# Substitutions in a minibinder against 2-phospho-L-lactate guanylyltransferase

Target, 2-phospho-L-lactate guanylyltransferase: MQATSYTYDPETRTGSVLLDDGTPVDFDAQAFDAGGLRLLRPGQRVRIEGSGEGAELRITLVTLQTF

Starting binder: PPNGISIEVDVEKLPNGERFLIIAIDKKISKRKDAKRFFLELAKLQGLDIKKAETVLKKKDLAVYFIASDDTMVSLLFHKRKRMATANIMIRLQ

Folding the sequences together gives this model.
Amino acid sequence: MQATSYTYDPETRTGSVLLDDGTPVDFDAQAFDAGGLRLLRPGQRVRIEGSGEGAELRITLVTLQTF
Amino acid sequence: PPNGISIEVDVEKLPNGERFLIIAIDKKISKRKDAKRFFLELAKLQGLDIKKAETVLKKKDLAVYFIASDDTMVSLLFHKRKRMATANIMIRLQ
């Protein structure tokens, strides 16, 4: 599943993404760390994993979208 | 940052071993139409397919991306609350 990075706090390693419909969804440090990135910048295209849908999506992994 | 533009460059290594050069360009922009113009100018400078980029940006999306070549993806965000437009140019390294 793809999204766009929206916010990221490097002190806490938490942030949010925008789903393609514009819905913001938060992620925690465990989800960020699972993706293996050093940092995340706003506007980066990301691959996310999680359970649920829309605003109820619980993100378990965030990493950069490859191509 | 001079003229409201800041540029950051980094190399990110993904867990699969691939490495990417990431060029992040932020510009202080308050209006969506100005953000779209900034994004189109950026696409021209990168030698990207202007017709494809114009088509994507005409949809008034706050966040868009496109594959510019086999090795380059451009990801764009207009963050209205922060009055900022950002472009992330992600380039595969050999």

All structures and binding outcomes here were computed, not measured.

1. The first mutant had tryptophan in place of both Leu14, which lay against target Leu64, and Tyr65, which touched target Arg45 and hydrogen-bonded to Gln2. Predicted binding came out weaker than for the starting design, which remained the incumbent. Trp14 spread along target residues Leu64 to Phe67, but the Gln2 bond disappeared, as did binder Glu12's bond to the target's Arg38 backbone. The bulky rings may have disturbed these polar contacts.

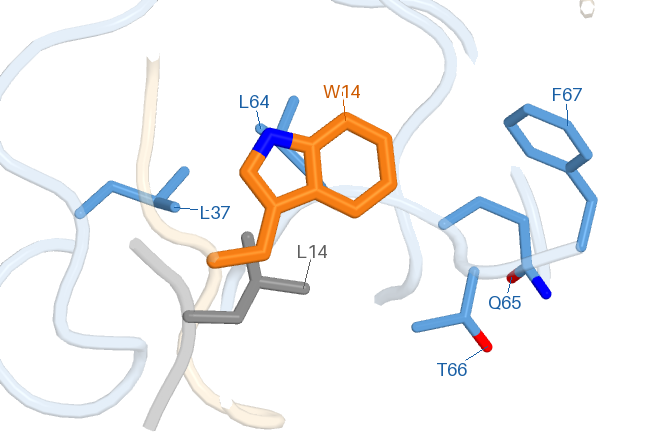
Tryptophan (orange) in place of Leu14 (gray), with target Leu37 and Leu64 to Phe67 in blue. These views use one predicted model apiece and draw its polar contacts as dashes; the text goes by what most predictions agree on, which may be fewer bonds.

2. Isoleucine went in place of Leu77, which rested on target Tyr6, Pro42 and Gly43, and leucine in place of loop residue Arg81, which grazed Tyr6. This variant was expected to bind far more weakly than the incumbent. It could not be placed reliably on the target, so contacts offered no explanation.

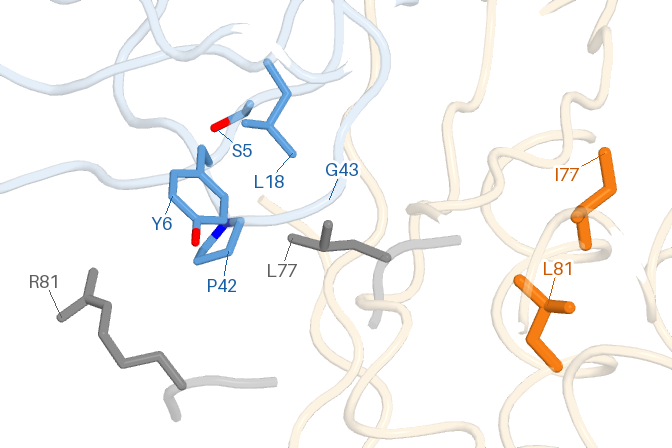
Isoleucine in place of Leu77 and leucine in place of Arg81, overlaid on the earlier pose near target Tyr6 and Pro42.

3. Histidine stood in place of Tyr65, the partner of target Gln2 and Arg45, and isoleucine in place of Met90, which met target Leu64 and Phe67. The modelled binder appeared to underperform the incumbent badly. His65 hydrogen-bonded to Arg45, but Ile90 left Leu64 and scarcely reached Phe67. A shorter, branched side chain may fill this hydrophobic patch poorly, although neither substitution was tested alone.

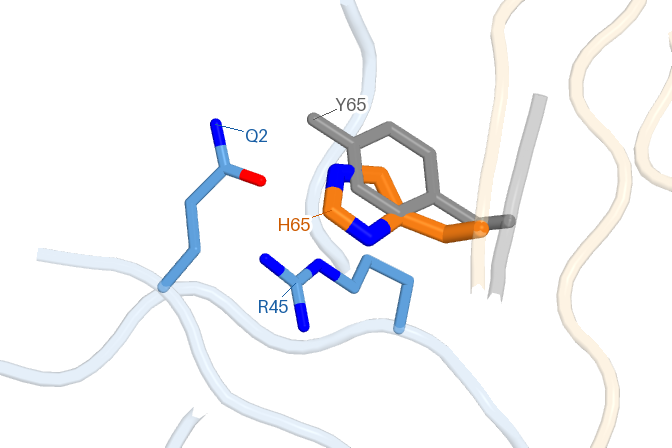
Histidine in place of Tyr65, with target Gln2 and Arg45.

4. This mutant carried leucine in place of Glu8, which formed a salt bridge with target Arg41, and tyrosine in place of Leu76, which brushed target Gly43. The pair kept predicted affinity near the incumbent's. The bridge was lost and Tyr76 stayed peripheral. Binder Asp10, also paired with Arg41, perhaps compensated.

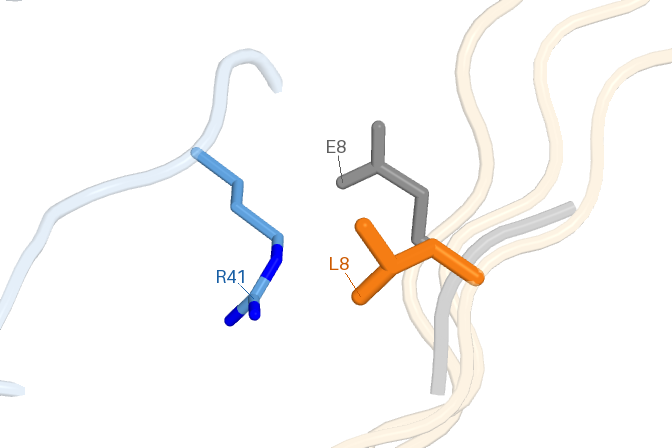
Leucine in place of Glu8, with target Arg41.

5. Glycine went in place of Ala24, which skimmed target Arg41, and asparagine in place of Thr86, which skimmed target Pro42 and Gly43. The target was predicted to be held more tightly, and this mutant became the incumbent. Asn86 settled against Pro42, while Arg41 traded its salt bridge with binder Asp10 for one with Asp26 and hydrogen-bonded to binder Asn88. Either the packing or the rearrangement could have helped.

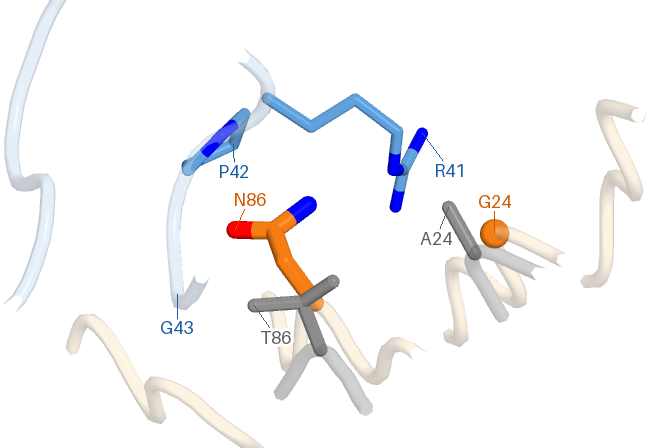
Asparagine in place of Thr86 and glycine in place of Ala24, with target Arg41, Pro42 and Gly43.

6. Binder Glu12 touched target Leu37, Arg38 and Leu64 and hydrogen-bonded to the Arg38 and Leu39 backbone, while binder Ile25 hardly reached target Arg41. With isoleucine in place of Glu12 and serine in place of Ile25, computed binding came out about equal to the incumbent's. Ile12 kept only Leu64, and Ser25 had no lasting contact. New packing elsewhere, including binder Val56 on target Arg45, possibly offset the losses.

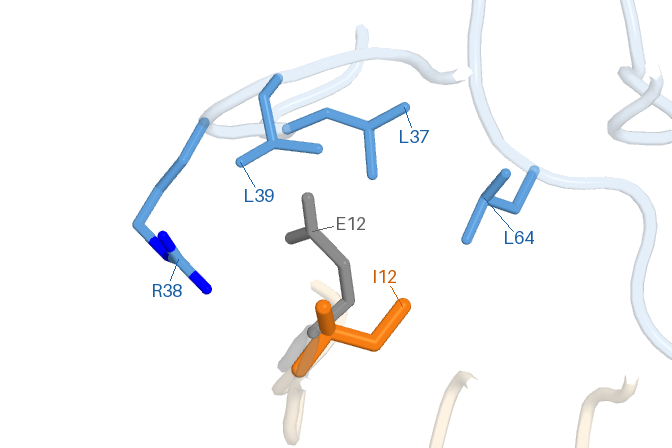
Isoleucine in place of Glu12, with target Leu37, Arg38, Leu39 and Leu64.

7. Next came tyrosine in place of Thr72, at the fringe of target Phe67, and phenylalanine in place of Leu77, which leaned on target Tyr6. The variant was expected to bind on par with the incumbent and was not kept. Tyr72 remained marginal. Phe77 retained Tyr6 and reached target Leu18, suggesting room for a ring there.

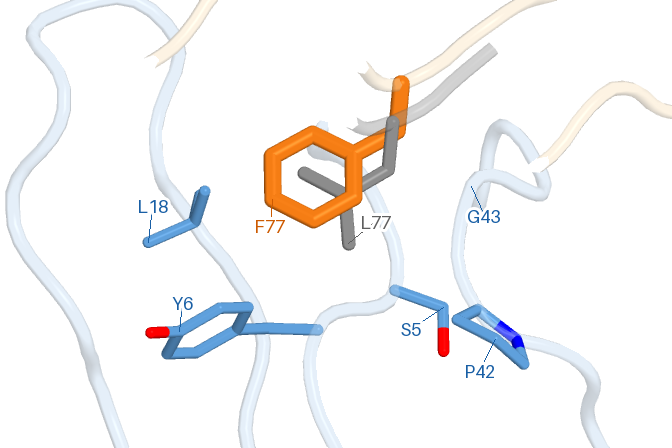
Phenylalanine in place of Leu77, with target Tyr6 and Leu18.

8. Strand 4 received phenylalanine in place of Tyr65, which lay on target Arg45, and leucine in place of Phe66, which had no stable partner. So modified, the binder was predicted to outbind the incumbent, and replaced it. Leu66 took over Arg45 as Phe65 withdrew. Binder Val64 met target Thr4, and binder Leu57 met target Asp21 and Gly22. The strand had probably reseated, an effect attributable only to the pair.

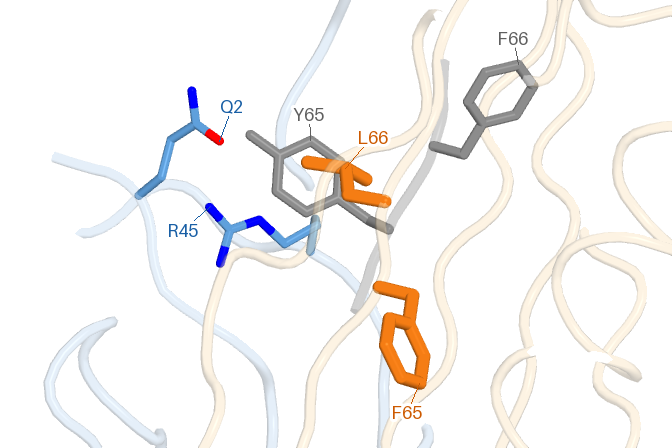
Phenylalanine in place of Tyr65 and leucine in place of Phe66, with target Gln2 and Arg45.

9. Histidine went in place of Phe20, which sat against target Phe67, and alanine in place of loop residue Asp70, which only grazed it. Relative to the incumbent, these sharply lowered predicted affinity. No dependable bound arrangement emerged. A polar imidazole may be a poor partner for Phe67, though the loss of Asp70 could also have mattered.

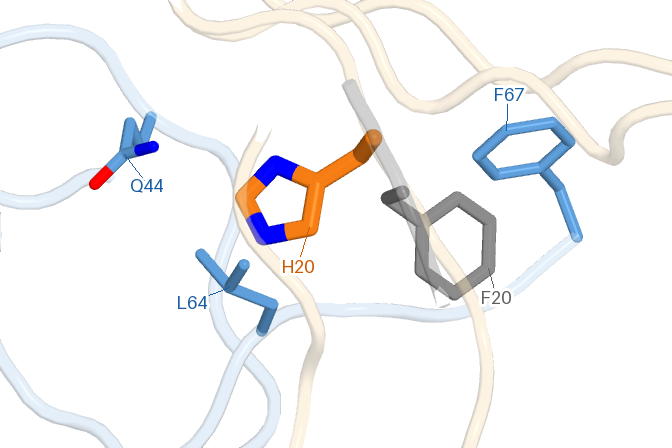
Histidine in place of Phe20, overlaid on the earlier pose near target Gln44, Leu64 and Phe67.

10. Proline stood in place of both Leu62, which contacted target Leu18, and Asp71, a loop residue skirting target Phe67. The target was predicted to be held about as tightly as by the incumbent, which stayed. Each proline preserved its predecessor's contact, suggesting that neither original side chain was essential.

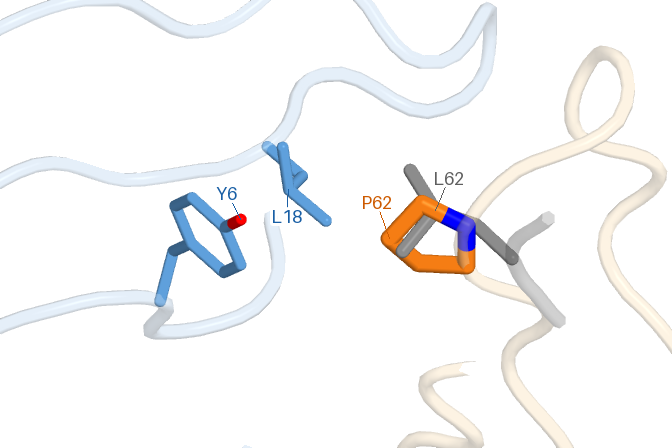
Proline in place of Leu62, with target Tyr6 and Leu18.

11. This mutant combined alanine in place of Glu8, the salt-bridge partner of target Arg41, with phenylalanine in place of Leu77, which covered target Tyr6 and Gly43. Modelled binding came out roughly level with the incumbent's, and neither was retained. Phe77 again reached target Leu18, which binder Leu62 released. Ala8 lost the bridge, but binder Asp26 presumably sufficed for Arg41.

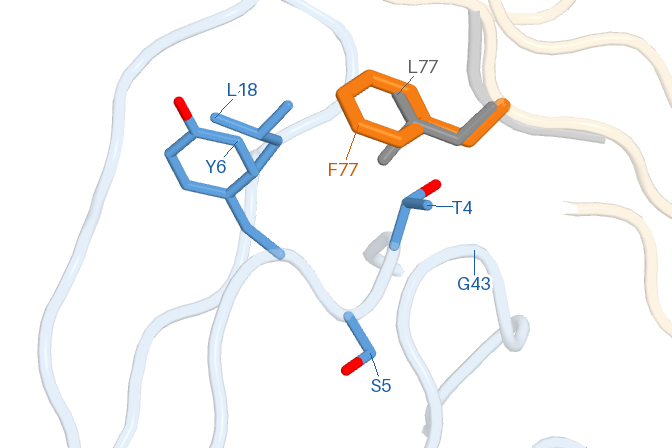
Phenylalanine in place of Leu77, with target Tyr6, Leu18 and Gly43.

12. The loops received aspartate in place of Pro15, which brushed target Gly35 and Gly36, and asparagine in place of Asp71, which brushed target Phe67. Binding was expected to be on par with the incumbent, which stood. Both positions stayed at the rim, probably too loosely engaged for charge to matter.

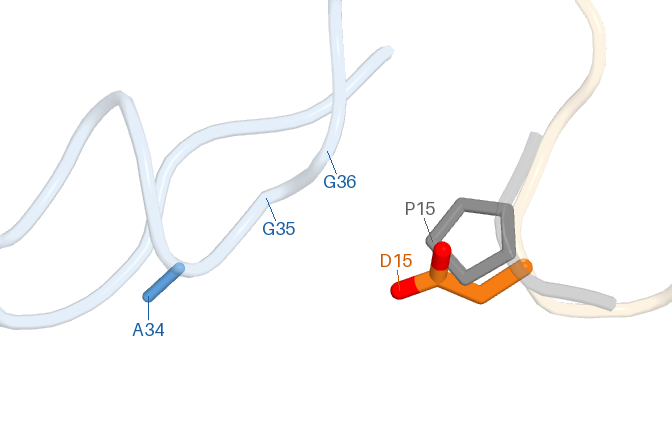
Aspartate in place of Pro15, with target Ala34, Gly35 and Gly36.

13. Aspartate went in place of Glu8, which paired with target Arg41, and alanine in place of Asn86, which rested on target Pro42. The modelled binder appeared to match the incumbent without displacing it. Asp8 kept the salt bridge and Ala86 kept the packing, so the asparagine's amide seemed unnecessary.

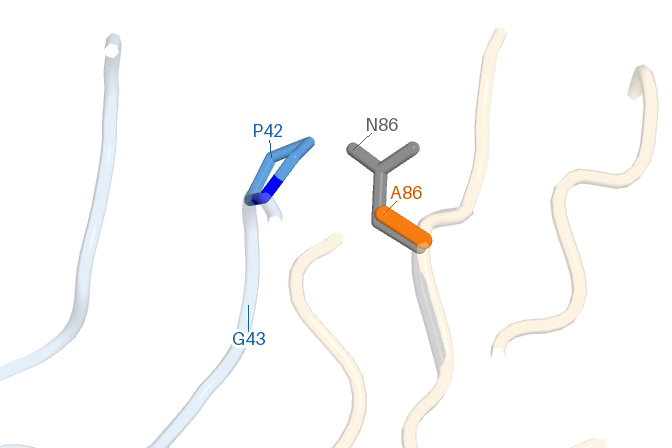
Alanine in place of Asn86, with target Pro42 and Gly43.

14. Arginine stood in place of Leu77, which lay over target Tyr6 and Gly43, and serine in place of Asn86, next to target Pro42. Together they lowered predicted affinity from the incumbent's baseline. Ser86 retained Pro42, while Arg77 touched Tyr6 and hydrogen-bonded to its backbone but left Gly43. Partly burying a charge may have cost more than that bond repaid, though serine's share was not isolated.

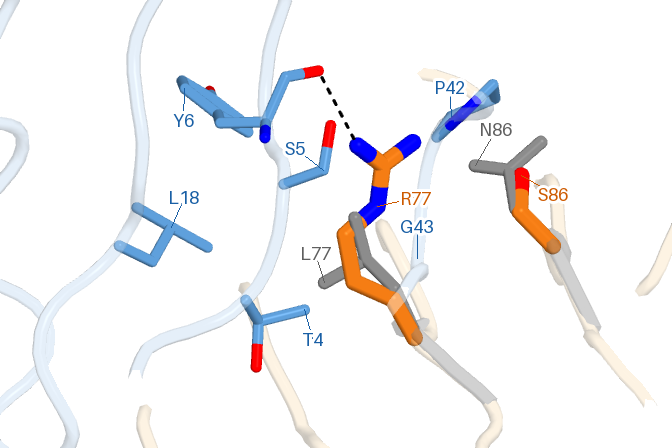
Arginine in place of Leu77 and serine in place of Asn86, with target Tyr6, Pro42 and Gly43.

15. Tryptophan went in place of Phe20, which pressed against target Phe67, and leucine in place of Asp71, at that ring's edge. The target was predicted to be held far more weakly than by the incumbent, and the binder's placement was uncertain. Since position 71 had tolerated proline and asparagine, crowding by tryptophan seemed the likelier cause.

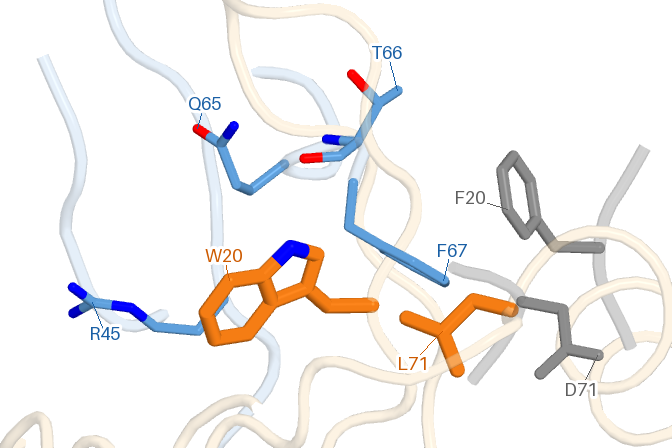
Tryptophan in place of Phe20 and leucine in place of Asp71, overlaid on the earlier pose near target Arg45 and Phe67.

16. Glutamine stood in place of Glu12, which bonded to the target's Arg38 and Leu39 backbone, and tryptophan in place of Asp26, which paired with target Arg41. Computed binding came out about equal to that of the incumbent, which was kept. Gln12 preserved the backbone bonds but lost its packing. Trp26 made no lasting contact, and binder Asp10 resumed its bridge to Arg41, perhaps compensating.

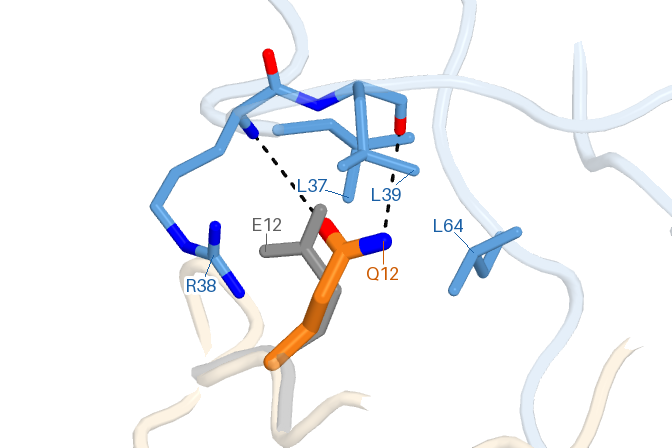
Glutamine in place of Glu12, with target Leu37, Arg38, Leu39 and Leu64.

The best design was mutant 8, carrying Gly24, Phe65, Leu66 and Asn86. It was predicted to bind far better than the start.

Final binder: PPNGISIEVDVEKLPNGERFLIIGIDKKISKRKDAKRFFLELAKLQGLDIKKAETVLKKKDLAVFLIASDDTMVSLLFHKRKRMANANIMIRLQ

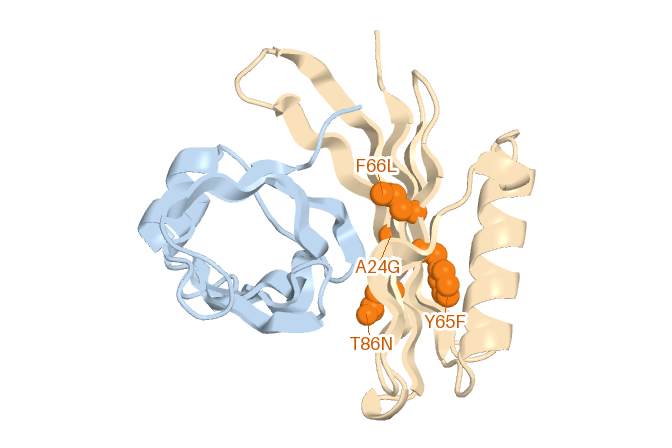
The final complex, with the target pale blue, the binder pale orange and side chains that differ from the start as orange spheres.

The predictions favored a hydrophobic cluster of binder Phe20, Met73 and Met90 around target Phe67, and leucine or phenylalanine at binder position 77 against target Tyr6. They also favored Phe65 together with Leu66, the leucine meeting target Arg45, and Gly24 together with asparagine or alanine at 86, beside target Pro42. Polar contacts were more forgiving: target Arg41 accepted acidic partners at binder positions 8, 10 or 26, and glutamate or glutamine at 12 could bond to the target backbone. Judging from paired substitutions only, the changes to avoid were histidine or tryptophan at 20 or 65, isoleucine or arginine at 77, isoleucine at 90 and tryptophan at 14.